# Nanobody swaps against a Spirochaetia DUF2442 protein

One loop aspartate stands out on the target, a DUF2442 domain-containing protein from Spirochaetia: the starting nanobody meets it with both CDR2 and framework.

Target sequence, possibly a single domain: MIQVIQVLPQDNYDVVIYFNNGVIKKYNVGHLVGKGVFKVLEDKKFYRENCTVLNHTLAWTLDGSYDPEHCIDLDPLVLYQEGVVIQDPLEVRA

Starting nanobody: EVQLVESGGGLVQPGGSLRLSCAASGRTFSKYVMAWFRQAPGQEREFVAGISGKSGYRLYADSVRGRFTNSRDNSKNTLYLQMNSLRAEDTAVYYCAALRSDDFEGELPPDEMDYWGQGTLVTVSS

In silico complex, binder last:
């Protein structure tokens, strides 16, 4: 069962998504911004700060409660199939 | 043209679980918003859950939120509904439906859906 275990929202509406099988993908949510429930993502502070993992997937908590029933979430298999494989951007060695 | 065939219905005790599947024909499954509706005897069809093809955004009717999970596999042209903590009031014929759209913004009215399956019966018997 494909699940999301970590998310890293980027400034350009790319979200880096870590899956439980070790695959890392990037998915851009910019095409959703301003539409219906995603109107809240026009606020980049909300987009960045409320982005989390709920329901084993990429989600935004709507009220800061982190209640899995009060969030916007996206089907993890759709994210896996539609995302672009990348290397881990958190590797840091200088 | 899209053909939809539901499966997985049956008899289950209260508190039990079932998983429904909807197989879709065609090459453009990911271009459809997919939805589950249900109809109890003497009632109108009611929205249960929707899921967009492009983003996987999901919306549930309040009566099922927290108990049902809508999901899809675009590579297999299949829509799923995982139903947990079933109650007698969940007894209905469950329909798969498709709308040619990139996204949706609220509960989908039945008259906006482009294609329908034949339905699968779920009976929750005390």
């Amino acid at each position: 069962m494909i699940q999301v275990i970590q998310v890293l929202p980027q400034d350009n509406y790319d979200v880096v998504i870590y899956f439980n099988n070790g695959v890392i993908k990037k998915y851009n949510v910019g095409h959703l911004v301003g539409k219906g429930v995603f109107k809240v993502l026009e606020d980049k502070k909300f987009y960045r700060e409320n982005c989390t993992v709920l329901n084993h997937t990429l989600a935004w908590t709507l009220d800061g409660s982190y209640d899995p029933e009060h969030c916007i979430d996206l089907d993890p298999l759709v994210l896996y199939q539609e995302g672009v494989v990348i290397q881990d951007p958190l590797e840091v060695r200088a | 043209e899209v053909q939809l065939v539901e499966s997985g219905g049956g008899l289950v005790q209260p508190g039990g679980s079932l998983r429904l599947s909807c197989a879709a024909s065609g090459r453009t499954f990911s271009k459809y918003v997919m939805a589950w509706f249900r109809q109890a005897p003497g009632q109108e069809r009611e929205f249960v859950a929707g899921i967009s093809g492009k983003s996987g955004y999901r919306l549930y009717a309040d009566s099922v939120r927290g108990r049902f999970t809508n999901s899809r596999d675009n590579s297999k042209n299949t829509l799923y509904l995982q139903m947990n903590s079933l109650r007698a009031e969940d007894t209905a014929v469950y329909y798969c439906a498709a709308l040619r759209s990139d996204d949706f913004e609220g509960e989908l009215p039945p008259d906006e859906m482009d294609y329908w399956g034949q339905g699968t019966l779920v009976t929750v018997s005390s």

That aspartate, target D75, shares a backbone hydrogen bond with binder G56. Nearby, binder R58 forms a salt bridge with target D73, and binder Y57 rests on target V37, F38 and I72.

All structures and outcomes here are computed predictions, so experiments might show different binding effects. Numbering is sequential along each chain, with no antibody scheme. Every swap is in the binder, and each candidate is compared with its parent, the best design so far.

## 1. V33→A/G53→S/D111→S

Binder G53 grazes target V78, while V33 and D111 have no steady partners. The candidate ranks lower. Contacts at these positions stay the same and do not explain the loss.

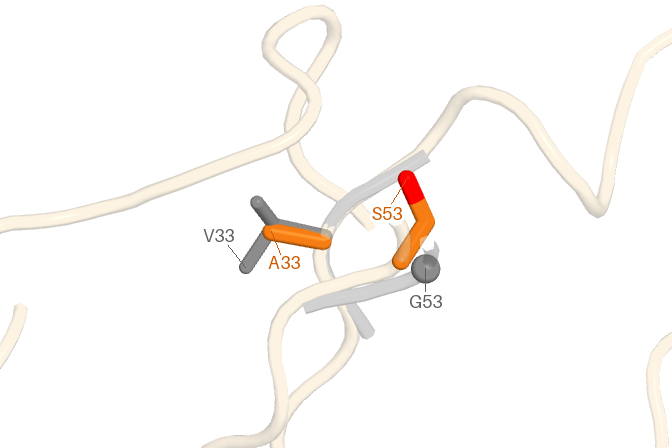
G53→S and V33→A, old side chains gray and new ones orange, with no target residue (blue in other close-ups) near enough to draw. Throughout, dashed lines are the polar contacts of just the one model drawn; the description keeps to bonds found in a majority of the models.

## 2. I51→F/S55→H/G56→Y

Binder I51 and G56 engage target D75, and S55 touches target L32. By the score, the result is far inferior. No reliable pose emerges, perhaps because three larger side chains crowd CDR2 out of the site.

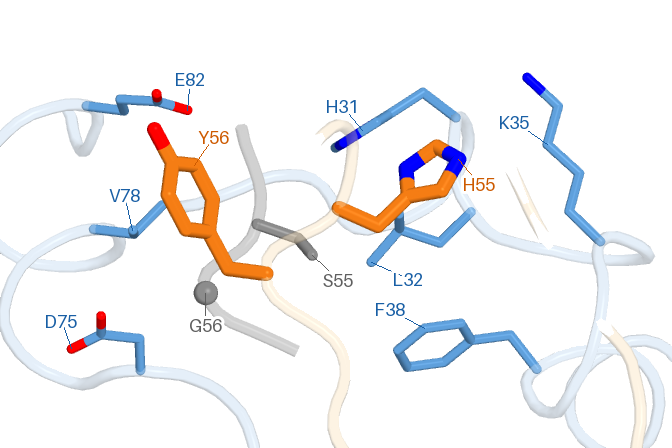
S55→H and G56→Y with target L32, F38, D75 and V78.

## 3. S55→F/R58→N/E105→I

The old side chains meet target L32, D73/D75 and G36, respectively. This combination ranks far lower, and its placement is uncertain. Losing the arginine's salt bridge may contribute, though no swap is isolated.

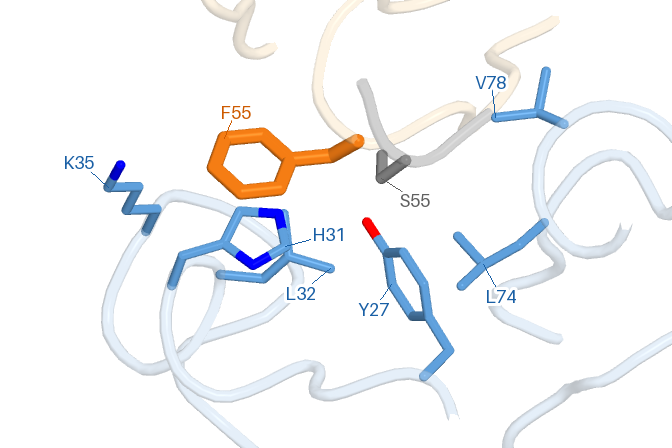
S55→F laid onto the parent's pose, with target Y27, L32 and L74.

## 4. D103→F

In CDR3, D103 only brushes target L32. The swap ranks higher and is carried forward. F103 lies against target K35 and F38, where a ring probably suits the lysine's hydrocarbon stem and the aromatic neighbor better than a carboxylate does.

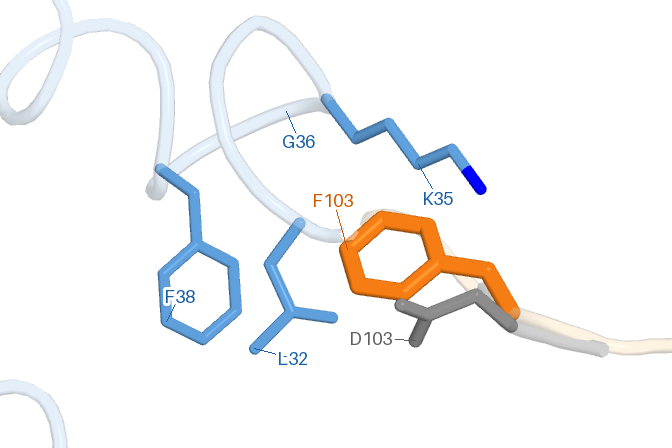
D103→F with target L32, K35, G36 and F38.

## 5. S55→I

Binder S55 sits against target L32. Isoleucine is inferior by the score. It reaches target Y27 and F38 as well as L32, a seemingly suitable nonpolar setting, so the contacts leave the decline unexplained.

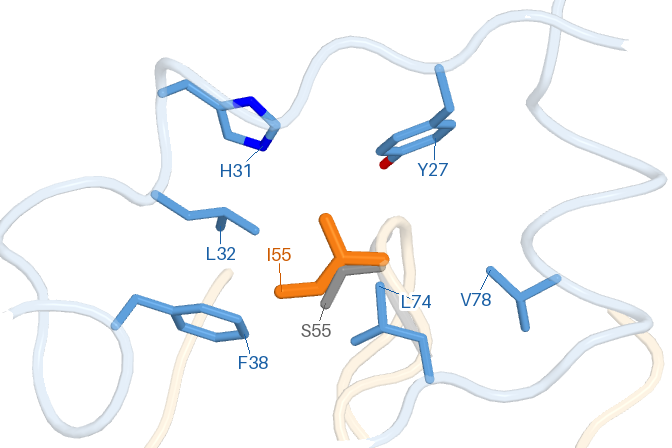
S55→I with target Y27, L32, F38 and L74.

## 6. G56→S

Binder G56 bonds backbone to backbone with target D75. Serine ranks far lower and yields no dependable pose. This close approach probably needs glycine's small size or its unusual backbone freedom.

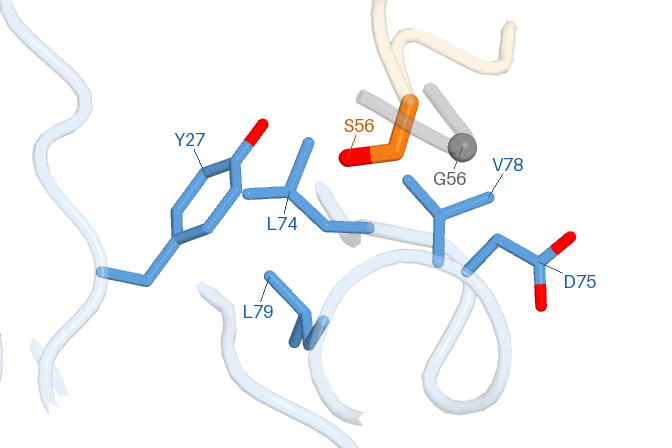
G56→S with target L74, D75 and V78.

## 7. G53→S/S55→I/P109→K

Binder G53 skims target V78, S55 contacts target L32, and P109 has no lasting contact. The trio ranks higher and becomes the parent.

I55 now nestles among target Y27, L32, F38, L74 and L79, with a backbone hydrogen bond to target E82, which binder S53 grazes. Binder R58 gains a backbone bond with target D73, while binder K54 and N74 lose theirs to target Y27 and Q81. K109 finds no partner. Since isoleucine alone loses ground, the accompanying swaps may help it sit deeper in the hydrophobic patch.

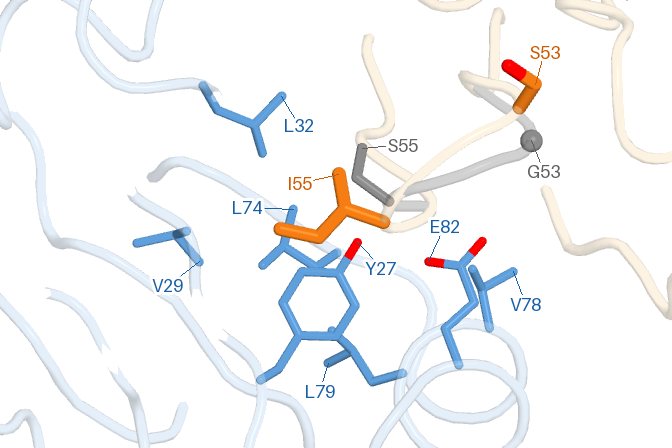
S55→I and G53→S with target Y27, L32, L74, L79 and E82.

## 8. Y57→F

Binder Y57 leans on target V37 and F38. Without its hydroxyl, the design ranks lower. F57 keeps both contacts, but binder I55 loses target L79, suggesting a small shift in CDR2.

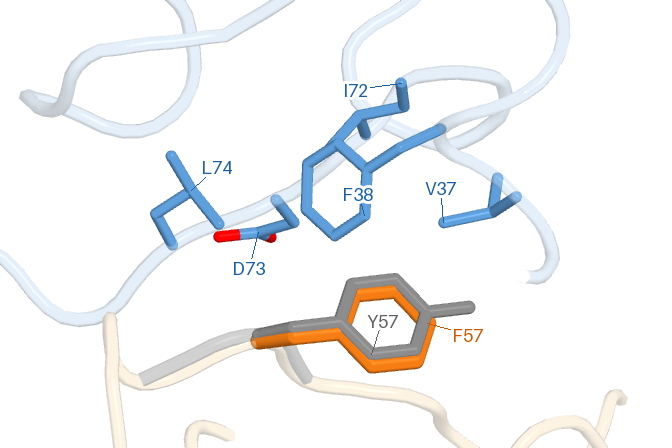
Y57→F with target V37, F38 and I72.

## 9. M34→L/Y57→F/S101→R

Of these residues, only Y57 steadily touches the target, at V37 and F38. The candidate is far inferior by the score.

F57 adds target I72, binder K54 regains its bond to target Y27, and L34 and R101 stay unengaged. However, binder I55 loses target L79 and E82, and R58 loses its backbone bond with target D73. Poorer seating of CDR2 plausibly outweighs the gains.

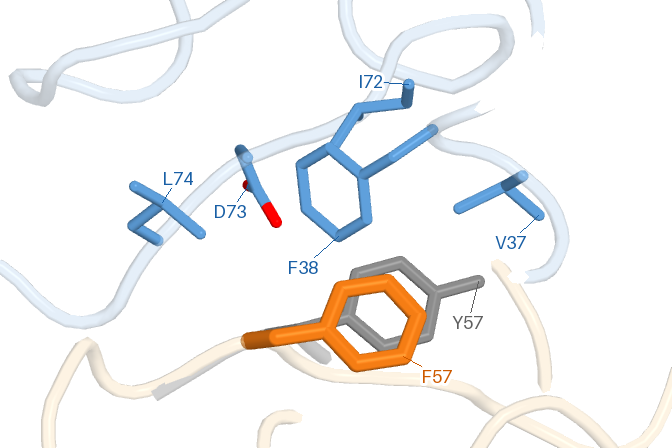
Y57→F with target V37, F38, I72 and D73.

## 10. I55→F/G56→L/E105→Q

Binder I55 occupies the hydrophobic patch, while G56 and E105 meet target D75 and G36. The design ranks far lower, with no trustworthy pose. Given the serine result, replacing G56 could be enough to explain this.

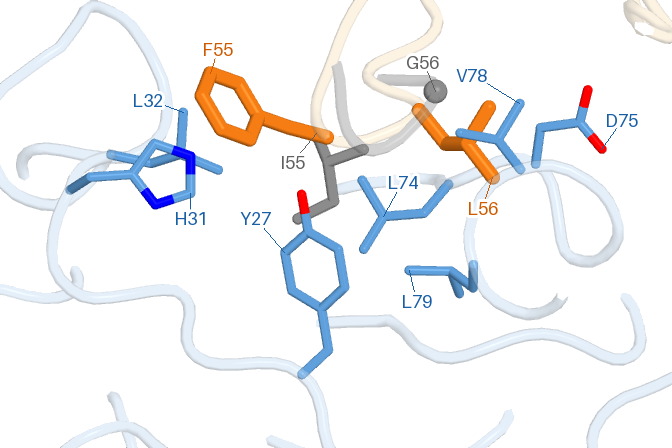
I55→F and G56→L laid onto the parent's pose, with target Y27, L74 and D75.

## 11. I55→L/Y57→F/F103→L

Alongside I55 in the patch, binder Y57 covers target V37/F38 and F103 covers target K35/F38. These swaps rank lower.

L55 gains target V29 but loses L79 and the E82 bond. F57 trades target F38 for I72, and L103 keeps the old partners. Although the framework gains hydrogen bonds to target Q81, they may not offset the altered fit at position 55.

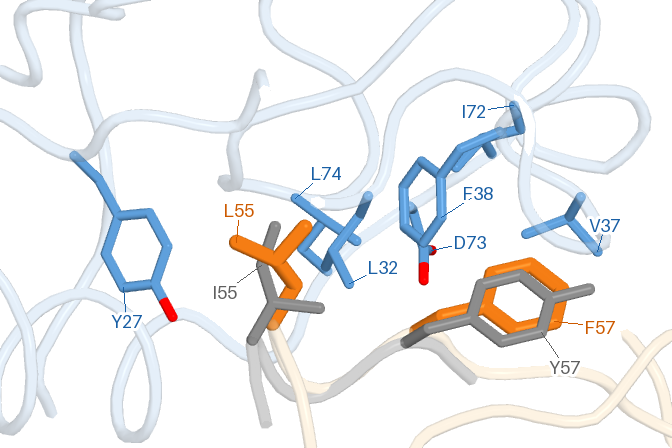
I55→L and Y57→F with target Y27, L32, V37 and I72.

## 12. Y57→K/F103→L/E105→D

Together, the original residues cover the target stretch from K35 to F38. The outcome is far inferior by the score, and the pose is unresolved. A charged lysine facing nonpolar target V37 and F38 is one plausible cause.

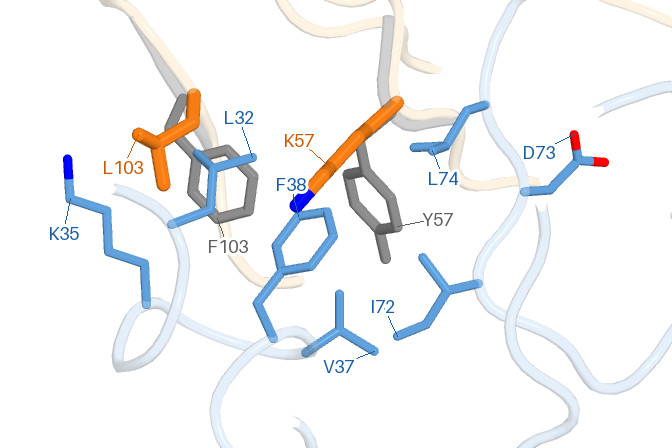
Y57→K and F103→L laid onto the parent's pose, with target K35, V37 and F38.

## 13. I55→G/Y57→F/G106→F

Binder I55 fills the patch and Y57 meets target V37 and F38, whereas G106 has no stable contact. This candidate ranks far lower and cannot be placed with confidence. Removing the side chain at 55 likely leaves hydrophobic surface uncovered.

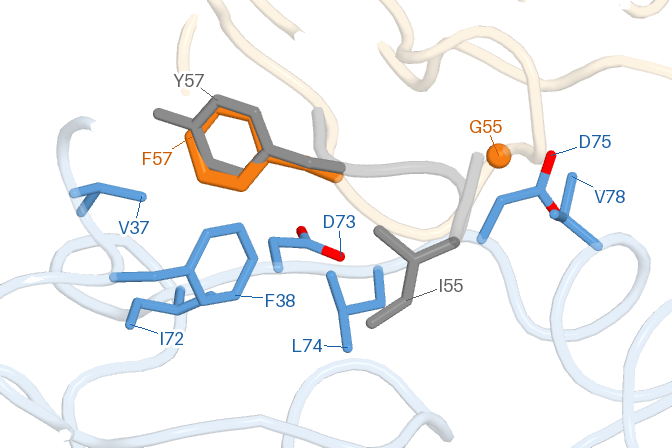
I55→G and Y57→F laid onto the parent's pose, with target V37, F38 and L74.

## 14. V33→A/K54→I/Y57→F

Binder V33 has no steady partner, K54 grazes target E82, and Y57 rests on target V37 and F38. The set is superior by the score, and all three swaps carry forward.

A33 stays unengaged, F57 keeps the same partners, and I54 only skims target Y27, H31, L32 and E82. The larger change is in CDR3: F103 releases target F38, while F104 settles onto target L32 and K35 and bonds backbone to backbone with target V37. That rearrangement may explain the gain, but no single swap can take credit.

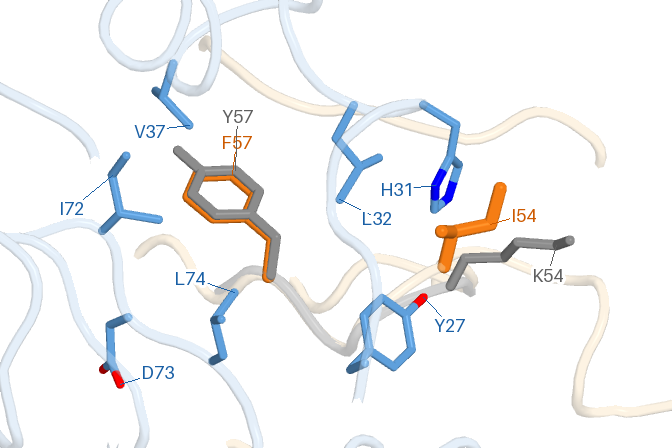
Y57→F and K54→I with target Y27, H31, L32 and V37.

## 15. I55→Y

Binder I55 contacts target Y27, L32, L74 and L79 and bonds to E82. Tyrosine ranks far lower. It gives up target L79 and E82 for V29, H31 and a hydrogen bond to the N28 backbone. Despite added contacts elsewhere, the long ring seems unable to sit where isoleucine does.

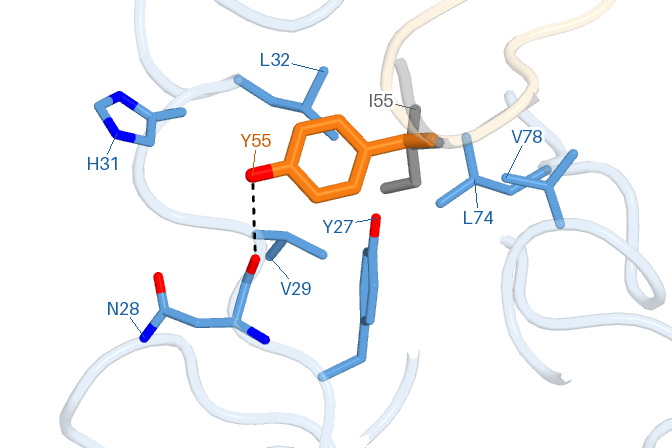
I55→Y with target Y27, N28, V29 and H31.

## 16. S53→N/I55→V/E105→L

Binder S53 lightly touches target V78 and E82, I55 sits in the patch, and E105 meets target G36. Ranking far lower, the variant has no convincing pose. Valine may underfill the patch, though either accompanying swap could also be responsible.

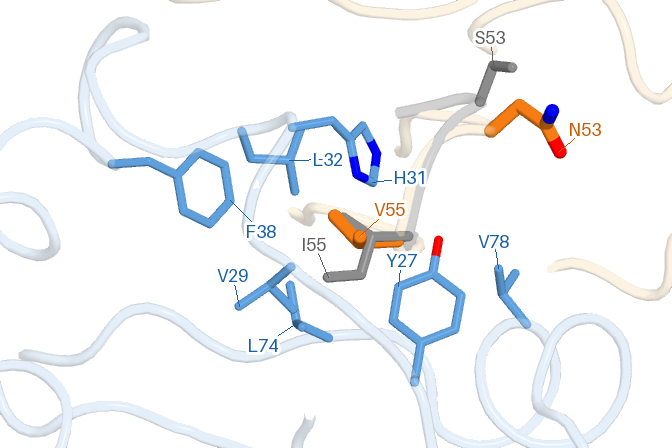
I55→V and S53→N with target Y27, L32, L74 and V78.

## 17. R58→K/F104→L/E105→Y

Binder R58 engages target D73, L74 and D75, while F104 and E105 cover target L32 and K35 through F38. By the score this candidate is far inferior, and no clear pose forms. Lysine keeps the charge but probably cannot reproduce arginine's hydrogen bonds, and the CDR3 swaps may add to the cost.

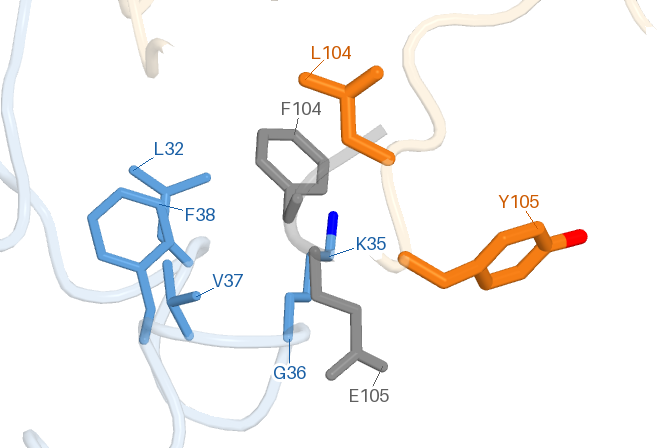
F104→L and E105→Y laid onto the parent's pose, with target L32, K35, G36 and F38.

## 18. I51→L/I54→W/I55→L

Binder I51 rests on target D75, with I54 at the rim of the patch and I55 within it. The combination ranks far lower and lacks a reliable pose. All three positions remain hydrophobic, which points to shape or bulk as the problem.

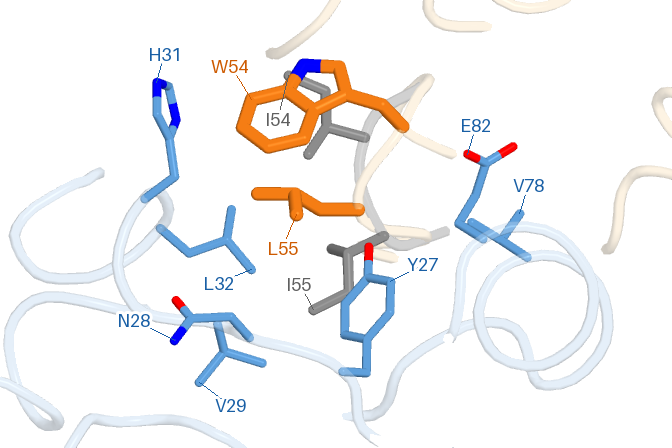
I55→L and I54→W with target Y27, H31, L32 and E82.

## 19. I55→L/F57→L/R58→L

The parent's residues hold the patch, target V37/F38 and target D73 through D75, respectively. Three leucines prove far inferior by the score.

L55 again exchanges target L79 and E82 for V29, and L57 adds target L74. L58 retains the backbone bond with target D73 but loses the salt bridge and the hydrogen bond to target L74. Extra nonpolar contact apparently cannot replace these polar links.

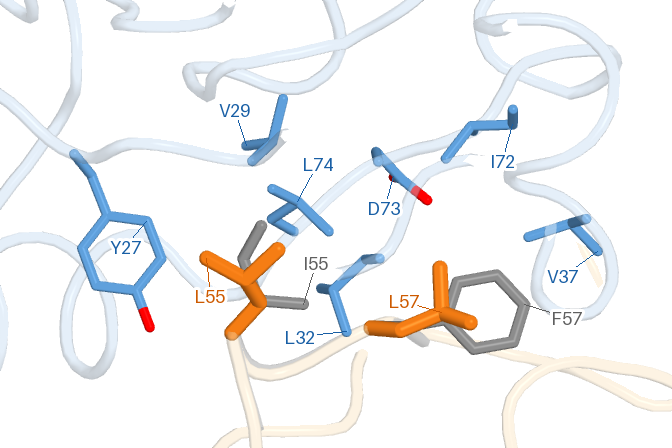
I55→L and F57→L with target V29, L32, V37 and L74.

## The resulting design

Candidate 14 is the best overall and ranks far higher than the start, with a confidently predicted interface. It carries V33→A/G53→S/K54→I/S55→I/Y57→F/D103→F/P109→K.

Final sequence: EVQLVESGGGLVQPGGSLRLSCAASGRTFSKYAMAWFRQAPGQEREFVAGISSIIGFRLYADSVRGRFTNSRDNSKNTLYLQMNSLRAEDTAVYYCAALRSDFFEGELKPDEMDYWGQGTLVTVSS

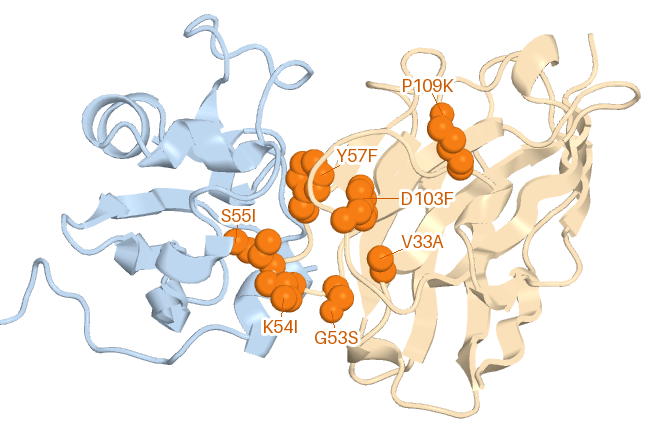
The final complex, target pale blue and binder pale orange, with side chains that differ from the start as orange spheres.

## What this target wants

The predictions favor a CDR2 that combines backbone pairing with a closely fitted hydrophobic side chain. That means glycine at binder 56 against target D75, arginine at 58 against target D73, and isoleucine at 55 reaching target L79 while its backbone bonds to E82. Isoleucine is favored only alongside other swaps, and the case for arginine rests on combined changes.

Aromatic rings at binder 57 and in CDR3 suit the target surface around K35, V37 and F38. F103 helps on its own, while F104 covers much of that surface in the final model. Binder framework residues R65, R72 and D73 add contacts at target E69, V78 and Q81.

The predictions disfavor any tested side chain at binder 56, tyrosine at 55, and combinations that replace the seated I55 or remove R58. They appear to reward a well-seated loop more than extra contact alone.